Client: The target is an SCP2 domain-containing protein from Pseudonocardiaceae.

Target sequence: MSEFGGALDEFADGLDVGALTPEQFLRLLDTLHMLEDSGAGASLSALSTEVLARVVGRTSKQQLRVACEHPRLRPVLLREVFRRMSEQLVPERVKYVTLVVAWRFPDGEGDYERFYTLIEDGRCSWSTRPYEHVDTTITVEADDFLRMATGNVGVPAMFITGKIKVRGDYTPALRLVGYFDLPKPA

Starting minibinder: SSKDEEEDEGLTPEEKKEKKKRRKKKLKKILKYVEDMLEEEEKKGDDESEWLLVSKFLIKLIKKQIKA

This is the structural model for those sequences.
Amino acid sequence: MSEFGGALDEFADGLDVGALTPEQFLRLLDTLHMLEDSGAGASLSALSTEVLARVVGRTSKQQLRVACEHPRLRPVLLREVFRRMSEQLVPERVKYVTLVVAWRFPDGEGDYERFYTLIEDGRCSWSTRPYEHVDTTITVEADDFLRMATGNVGVPAMFITGKIKVRGDYTPALRLVGYFDLPKPA
Amino acid sequence: SSKDEEEDEGLTPEEKKEKKKRRKKKLKKILKYVEDMLEEEEKKGDDESEWLLVSKFLIKLIKKQIKA
């Protein structure tokens, strides 16, 4: 990792991100995305997962919602979280698990953006290409997913508040997060 | 003989120079964008604005990237 990535990590960790307006928050994220597109070393992918999780925990509801509704940023944020989540699989917790989870993120147009998690042979991968057979389908808003996947909201709370809808086998949905060593923001 | 397909490491000196020039041009546009954001925020008169901290950090970061 370049020295620029370490500087971003330290700055982001010390930032009172919640003090930004939602528009300023979008401009920050958009600038970081533009820098990544330009080949600079400072980007969302350069943040450590622990710092990213703490930053998400400090965002307001409106900040995270507008970021997840932004056409350019939404897919960037989702892909980044799926990548990090897949890397955090705990192989010994899935020794005998073969599982395909379809994630559906409402797009506000009556349809869904779709991602897939495959757990197989002690490994986890993600894809936007569909599988023929899916064990469990989880419908959740993108901003709620980001909070859950960064350890800021627990799965039981998501169920109790009605933020998760499950089709197919409920057992994998309840156990899924426990397969990963998700960050634990303070 | 077969043509060698170009990869990033297979670029000619001219292609490498043009890629670096394009990257630098893009970074300078982003720098101007952030400098304009900083100027707008400074006009509001709140020297303790969190956005000022963000803008100043981004400017410093982008300038280092342009030099690299």
């Amino acid at each position: 990792m370049s020295e620029f990535g370490g500087a971003l990590d330290e700055f982001a960790d010390g930032l009172d991100v919640g003090a930004l307006t939602p528009e300023q928050f979008l401009r920050l994220l958009d600038t970081l995305h533009m820098l990544e597109d330009s080949g600079a070393g400072a980007s969302l992918s350069a943040l450590s997962t622990e710092v990213l999780a703490r930053v998400v925990g400090r965002t307001s509801k409106q900040q995270l919602r507008v970021a997840c509704e932004h056409p350019r940023l939404r897919p960037v944020l989702l892909r980044e979280v799926f990548r990090r989540m897949s890397e955090q699989l705990v192989p010994e917790r899935v020794k005998y698990v073969t599982l395909v989870v379809a994630w559906r993120f409402p797009d506000g147009e009556g349809d869904y953006e779709r991602f897939y998690t495959l757990i197989e042979d002690g490994r986890c991968s993600w894809s936007t290409r569909p599988y023929e057979h899916v064990d469990t389908t989880i419908t959740v808003e993108a901003d709620d997913f980001l909070r859950m996947a960064t350890g800021n909201v627990g799965v039981p709370a998501m169920f109790i508040t009605g933020k998760i809808k499950v089709r197919g086998d409920y057992t994998p949905a309840l156990r899924l997060v426990g397969y990963f060593d998700l960050p634990k923001p303070a | 003989s077969s043509k060698d397909e170009e990869e990033d490491e297979g670029l000619t000196p001219e292609e490498k120079k043009e890629k670096k020039k394009r990257r630098k041009k893009k970074l300078k546009k982003i720098l101007k964008y952030v400098e304009d954001m900083l100027e707008e925020e400074e006009k509001k008169g709140d020297d303790e604005s969190e956005w000022l901290l963000v803008s100043k950090f981004l400017i410093k970061l982008i300038k280092k990237q342009i030099k690299a």

Consultant: Every structure here, and every verdict on binding, comes from computation rather than measurement.

Client: What does M37L/E41Y/I62S do to the binder?

Consultant: This mutant is predicted to be severely damaging. In the parent, I62 on helix 3 rests against the target's L35, and the smaller, polar serine hardly reaches it. On helix 2, leucine keeps the contact M37 makes with target R27, while tyrosine, like E41, only grazes target Q24. Losing hydrophobic cover over L35 is the likeliest cause, though the replacements come together and none can be blamed alone.

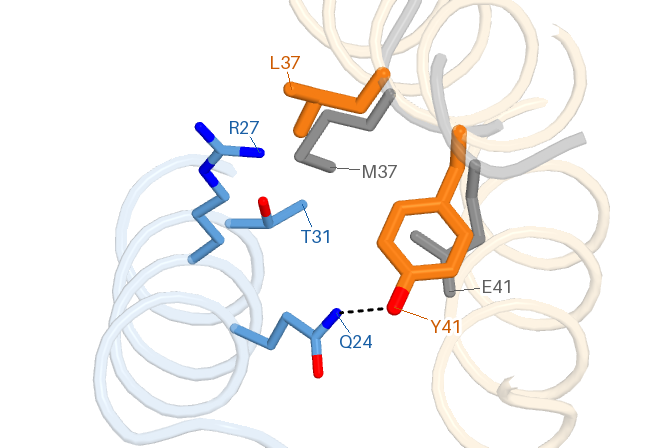
M37L and E41Y are shown near target Q24, R27 and T31, with old side chains in gray, new ones in orange and target residues in blue. Each close-up shows one of several predicted models, with close polar atoms joined by dashes; the text follows the consensus of the predictions, so the two can differ.

Client: What about L27A, on the binder's helix 2?

Consultant: It is predicted to bind more weakly than the parent. The leucine only brushes target L35, S38 and A40, but alanine keeps no lasting contact at all, and binder M37 also loses touch with target R27. I infer that the leucine helps fill the edge of the interface or holds helix 2 in position, so even a lightly contacting residue can matter.

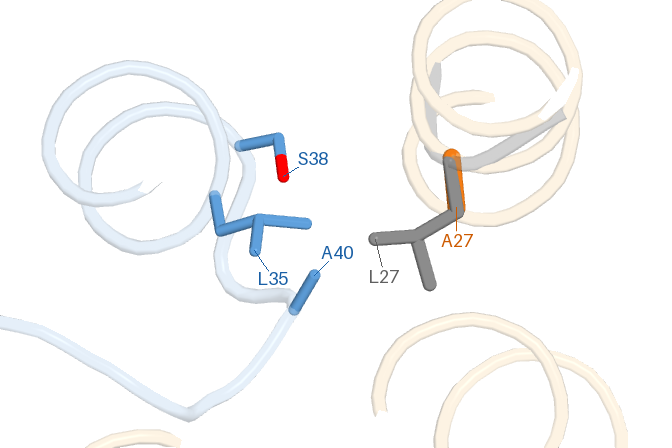
L27A is shown with target L35, S38 and A40.

Client: How does R23K/E41L/K64Q fare?

Consultant: The combination is predicted to be damaging. Binder R23 only skims target S38 and G39, whereas lysine settles against G39 and hydrogen-bonds to its backbone. However, glutamine at 64 gives up most of the lysine's contact with target F4, leucine at 41 loses the faint touch on target Q24, and binder E50 slips off target A19. The new hydrogen bond apparently does not make up for the rest, though the cost cannot be pinned on one replacement.

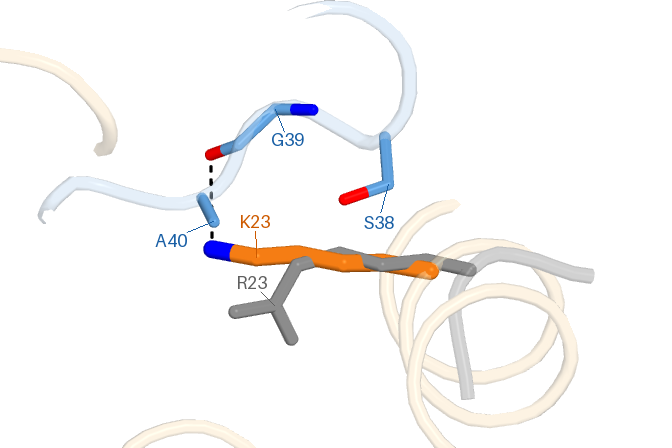
R23K is shown with target S38, G39 and A40.

Client: And L58K by itself?

Consultant: The prediction is much weaker binding. In the parent, L58 on helix 3 lies against target T31, close to the target's L28 and L32. With lysine, the binder has no reliable modelled placement, so there are no new contacts to describe. A plausible reading is that a charged group is costly in these largely nonpolar surroundings, where it would shed water and find no opposite charge to pair with.

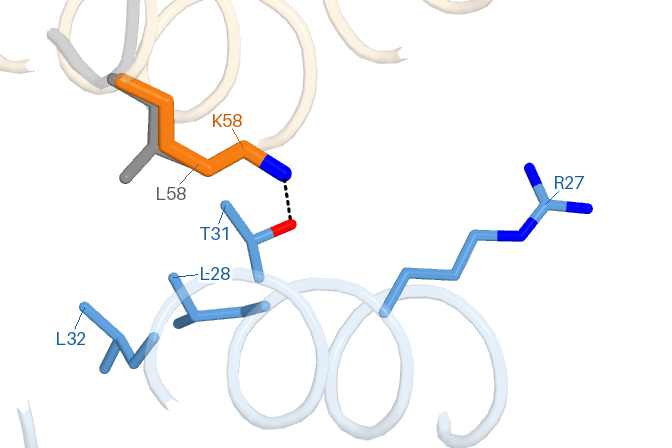
L58K is shown with target R27, L28, T31 and L32.

Client: What happens with K26Y/F57M/L58R?

Consultant: That is predicted to be heavily damaging, and again the complex cannot be modelled with confidence. In the parent, K26 meets target S38, F57 lies across target A7, L8 and F11, and L58 meets target T31. Arginine puts a positive charge where lysine alone is already very costly, which could be explanation enough. The effects of removing the ring at 57 and adding one at 26 cannot be separated from it.

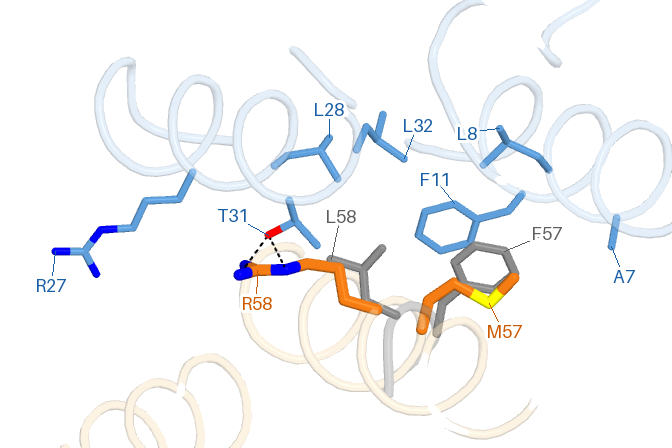
L58R and F57M are shown with target A7, L8, F11, R27, L28, T31 and L32.

Client: How about R23Y/K26N/L58Y?

Consultant: This mutant is predicted to be tolerated, about level with the parent. Tyrosine at 58 reaches beyond target T31 to L28, L32 and L35, and hydrogen-bonds to the L28 backbone. Tyrosine at 23 lies along target S38, G39 and A40, while asparagine at 26 loosens the contact with S38.

Elsewhere, binder M37, L61 and Q65 lose target R27, A42 and A40 respectively, and binder E50 comes close to the like-charged target D16. Gains and losses may cancel, so the parent stays. Position 58 seems to have room for a large uncharged side chain, which points to charge as the trouble with lysine and arginine.

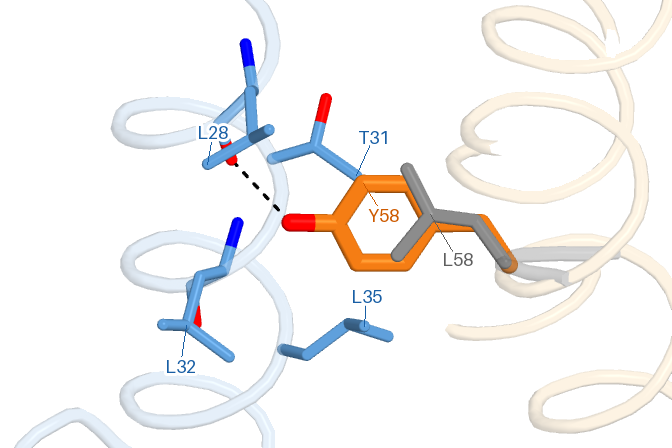
L58Y is shown with target L28, T31, L32 and L35.

Client: What is the effect of K64M?

Consultant: Predicted binding is essentially unchanged. Methionine leans on target F4 just as the lysine does, and binder V54 picks up target L20 without any evident benefit. The contact with F4 probably uses the lysine's hydrocarbon stem, which methionine can imitate, so the charge appears dispensable. The parent keeps K64.

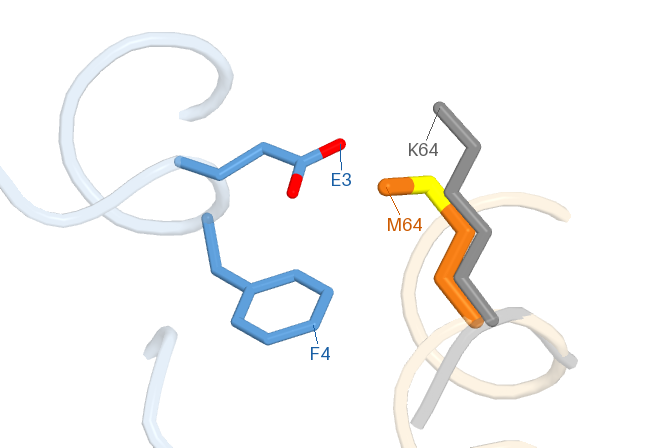
K64M is shown with target E3 and F4.

Client: And Q65M, next door?

Consultant: It is predicted to bind more tightly. The glutamine, near the end of helix 3, touches target F4 and A40. Methionine keeps both and extends to target A42, which binder L61 gives up, and binder L27 now sits firmly against A40. A flexible, nonpolar side chain presumably suits this patch of phenylalanine and alanines better than a polar amide does. Q65M is carried forward, and this mutant becomes the parent.

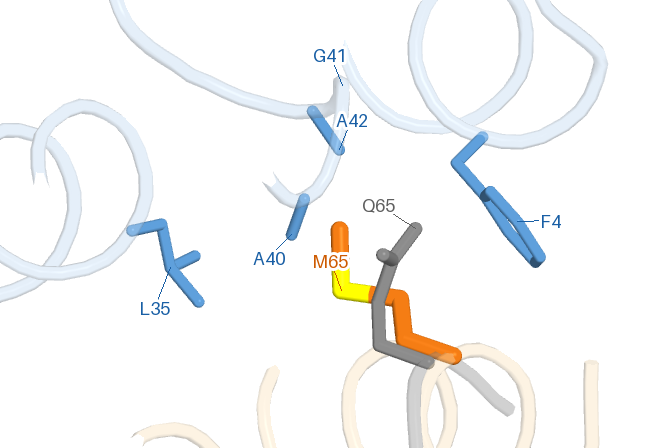
Q65M is shown with target F4, L35, A40, G41 and A42.

Client: What does E50F do to that parent?

Consultant: This replacement is predicted to be damaging. E50, early in helix 3, lies against target L15, D16, A19 and L20 and hydrogen-bonds to the D16 backbone. Phenylalanine keeps L15, D16 and A19 but loses L20 and the bond. Farther away, binder L27 comes off target A40 and F57 comes off target A7, although M65 gains target L35. The rigid ring may fit poorly against this loop and shift the binder, despite the leucines nearby.

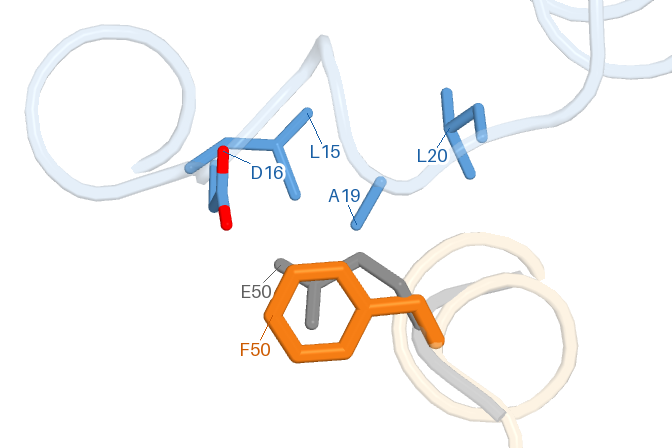
E50F is shown with target L15, D16, A19 and L20.

Client: What about D4N, in the binder's first helix?

Consultant: It is predicted to be tolerated, with no real gain. The aspartate rests against target G39, and asparagine hydrogen-bonds to that residue's backbone. A bond at the rim of an interface competes with water, which may be why it adds so little. D4 is retained.

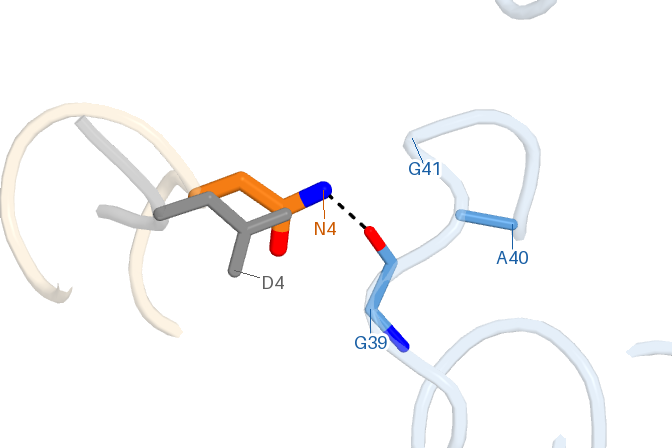
D4N is shown with target G39, A40 and G41.

Client: How does E50R/F57N/L58E come out?

Consultant: It is predicted to bind far more weakly. Arginine at 50 forms a salt bridge with target D16 and still touches A19, but leaves L15 and L20. Asparagine at 57 keeps only target F11, abandoning A7 and L8. Glutamate at 58 touches F11 and hydrogen-bonds to target T31.

Other contacts rearrange too: binder E40 loses its salt bridge with target R27, V54 trades target F11 for L28, and L61 trades target F4 for A7. I suspect the new polar pairings cannot repay the loss of hydrophobic surface in the middle of helix 3, though no replacement is isolated here.

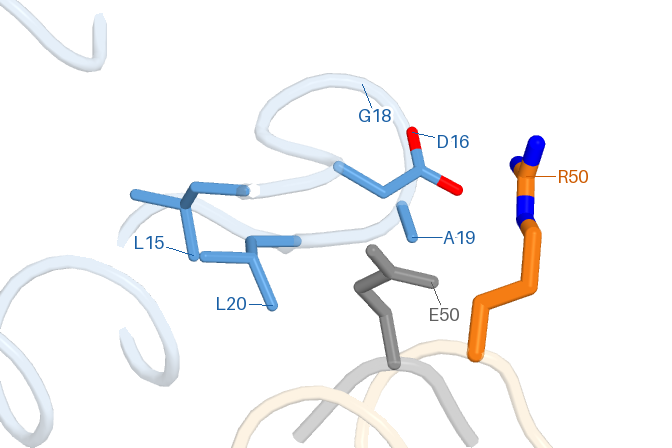
E50R is shown with target L15, D16, G18, A19 and L20.

Client: And E50T alone?

Consultant: Predicted binding stays about the same, and the parent stands. Threonine touches target A19 and L20, giving up L15, D16 and the backbone hydrogen bond. That bond therefore seems dispensable, and the penalty for phenylalanine more likely reflects its bulk or shape.

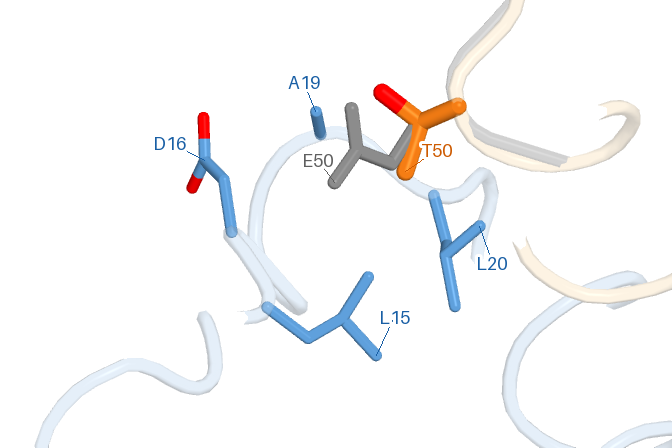
E50T is shown with target L15, D16, A19 and L20.

Client: What do you make of K17A/D36G/S55N?

Consultant: This mutant is predicted to be advantageous. Binder positions 17 and 36 are on helix 2 and position 55 is on helix 3, and none has a persistent contact with the target before or after. The only interface change is that binder L58 loses target T31, so the contacts do not explain the gain. An effect on the binder's own shape is possible, but no single replacement can take the credit. All three are carried into the new parent.

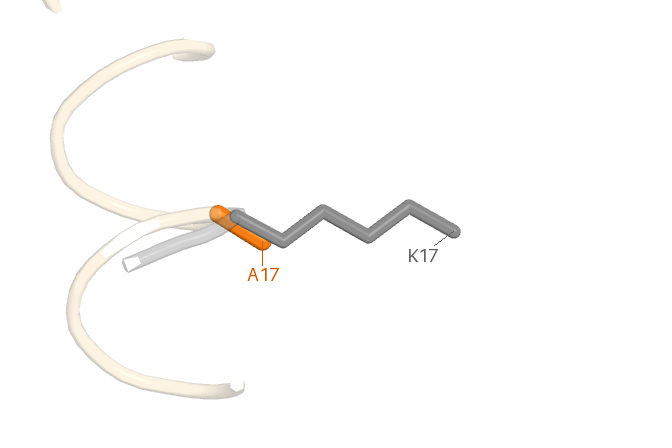
K17A is shown with no target residue close enough to be drawn.

Client: What happens with Y33D/M37L/E50D?

Consultant: It is predicted to be tolerated, neither better nor worse than the parent, which stays. Aspartate at 33 loses the tyrosine's contact with target M34, and leucine at 37 keeps target R27. Aspartate at 50 retains only target A19 and sits near the like-charged D16. Meanwhile binder V54 gains target L28 and L58 regains target T31, perhaps compensating. Y33 looks nonessential, and M37L now seems an unlikely cause of the large drop with M37L/E41Y/I62S.

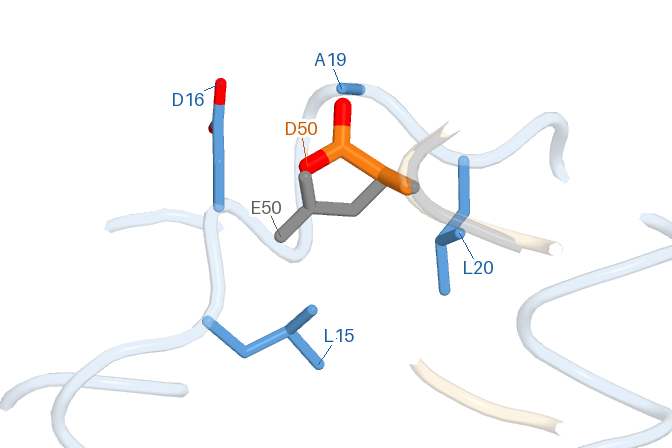
E50D is shown with target L15, D16, A19 and L20.

Client: And Y33T/W51Q/A68Y?

Consultant: Weaker binding is predicted. Binder W51 on helix 3 spans target L20, Q24, R27 and L28, whereas glutamine reaches only Q24. Threonine at 33 loses target M34, and tyrosine at the binder's tip adds target E3 to the alanine's contact with F4. Binder V54 and L58 pick up target L20 and L28 respectively, while E50 nears the like-charged D16. Since losing Y33 is tolerated in the previous mutant, the missing tryptophan ring is the main suspect, though it is not changed alone.

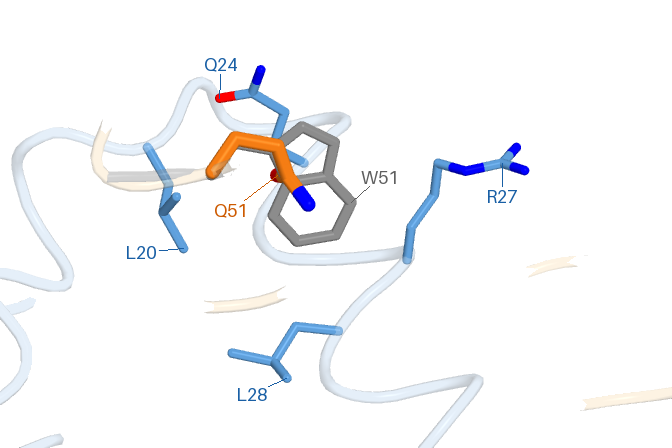
W51Q is shown with target L20, Q24, R27 and L28.

Client: Which design is best overall?

Consultant: The one carrying K17A/D36G/S55N/Q65M. It is predicted to bind more tightly than the starting design, and its interface is modelled with confidence.

Final sequence: SSKDEEEDEGLTPEEKAEKKKRRKKKLKKILKYVEGMLEEEEKKGDDESEWLLVNKFLIKLIKKMIKA

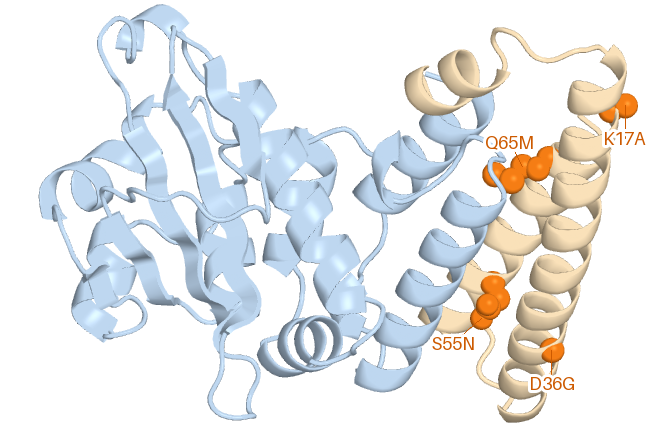
The whole final complex is shown with the target in pale blue, the binder in pale orange and the side chains that differ from the start as orange spheres.

Client: So what does this target want from a binder?

Consultant: The predictions favor a largely hydrophobic face on helix 3. That means a broad ring at 51 over target L20, Q24, R27 and L28, valine at 54 and phenylalanine at 57 around target F11, leucine at 61 on target F4, and isoleucine at 62 on target L35. Support for these comes from contacts or combined replacements. Single replacements speak more directly for methionine at 65, against target F4, A40 and A42, and for leucine over alanine at 27.

Helix 2 adds I30 against target M34 and L35, and a salt bridge from E40 to target R27. Binder positions 4, 33, 37 and 64 allow some variation, and 50 accepts glutamate or threonine.

The predictions disfavor charge at 58, where leucine or tyrosine is accommodated, as well as phenylalanine at 50 and, less certainly, smaller polar residues at 51, 57 and 62. They give little reason to trade nonpolar contact for an extra hydrogen bond or salt bridge.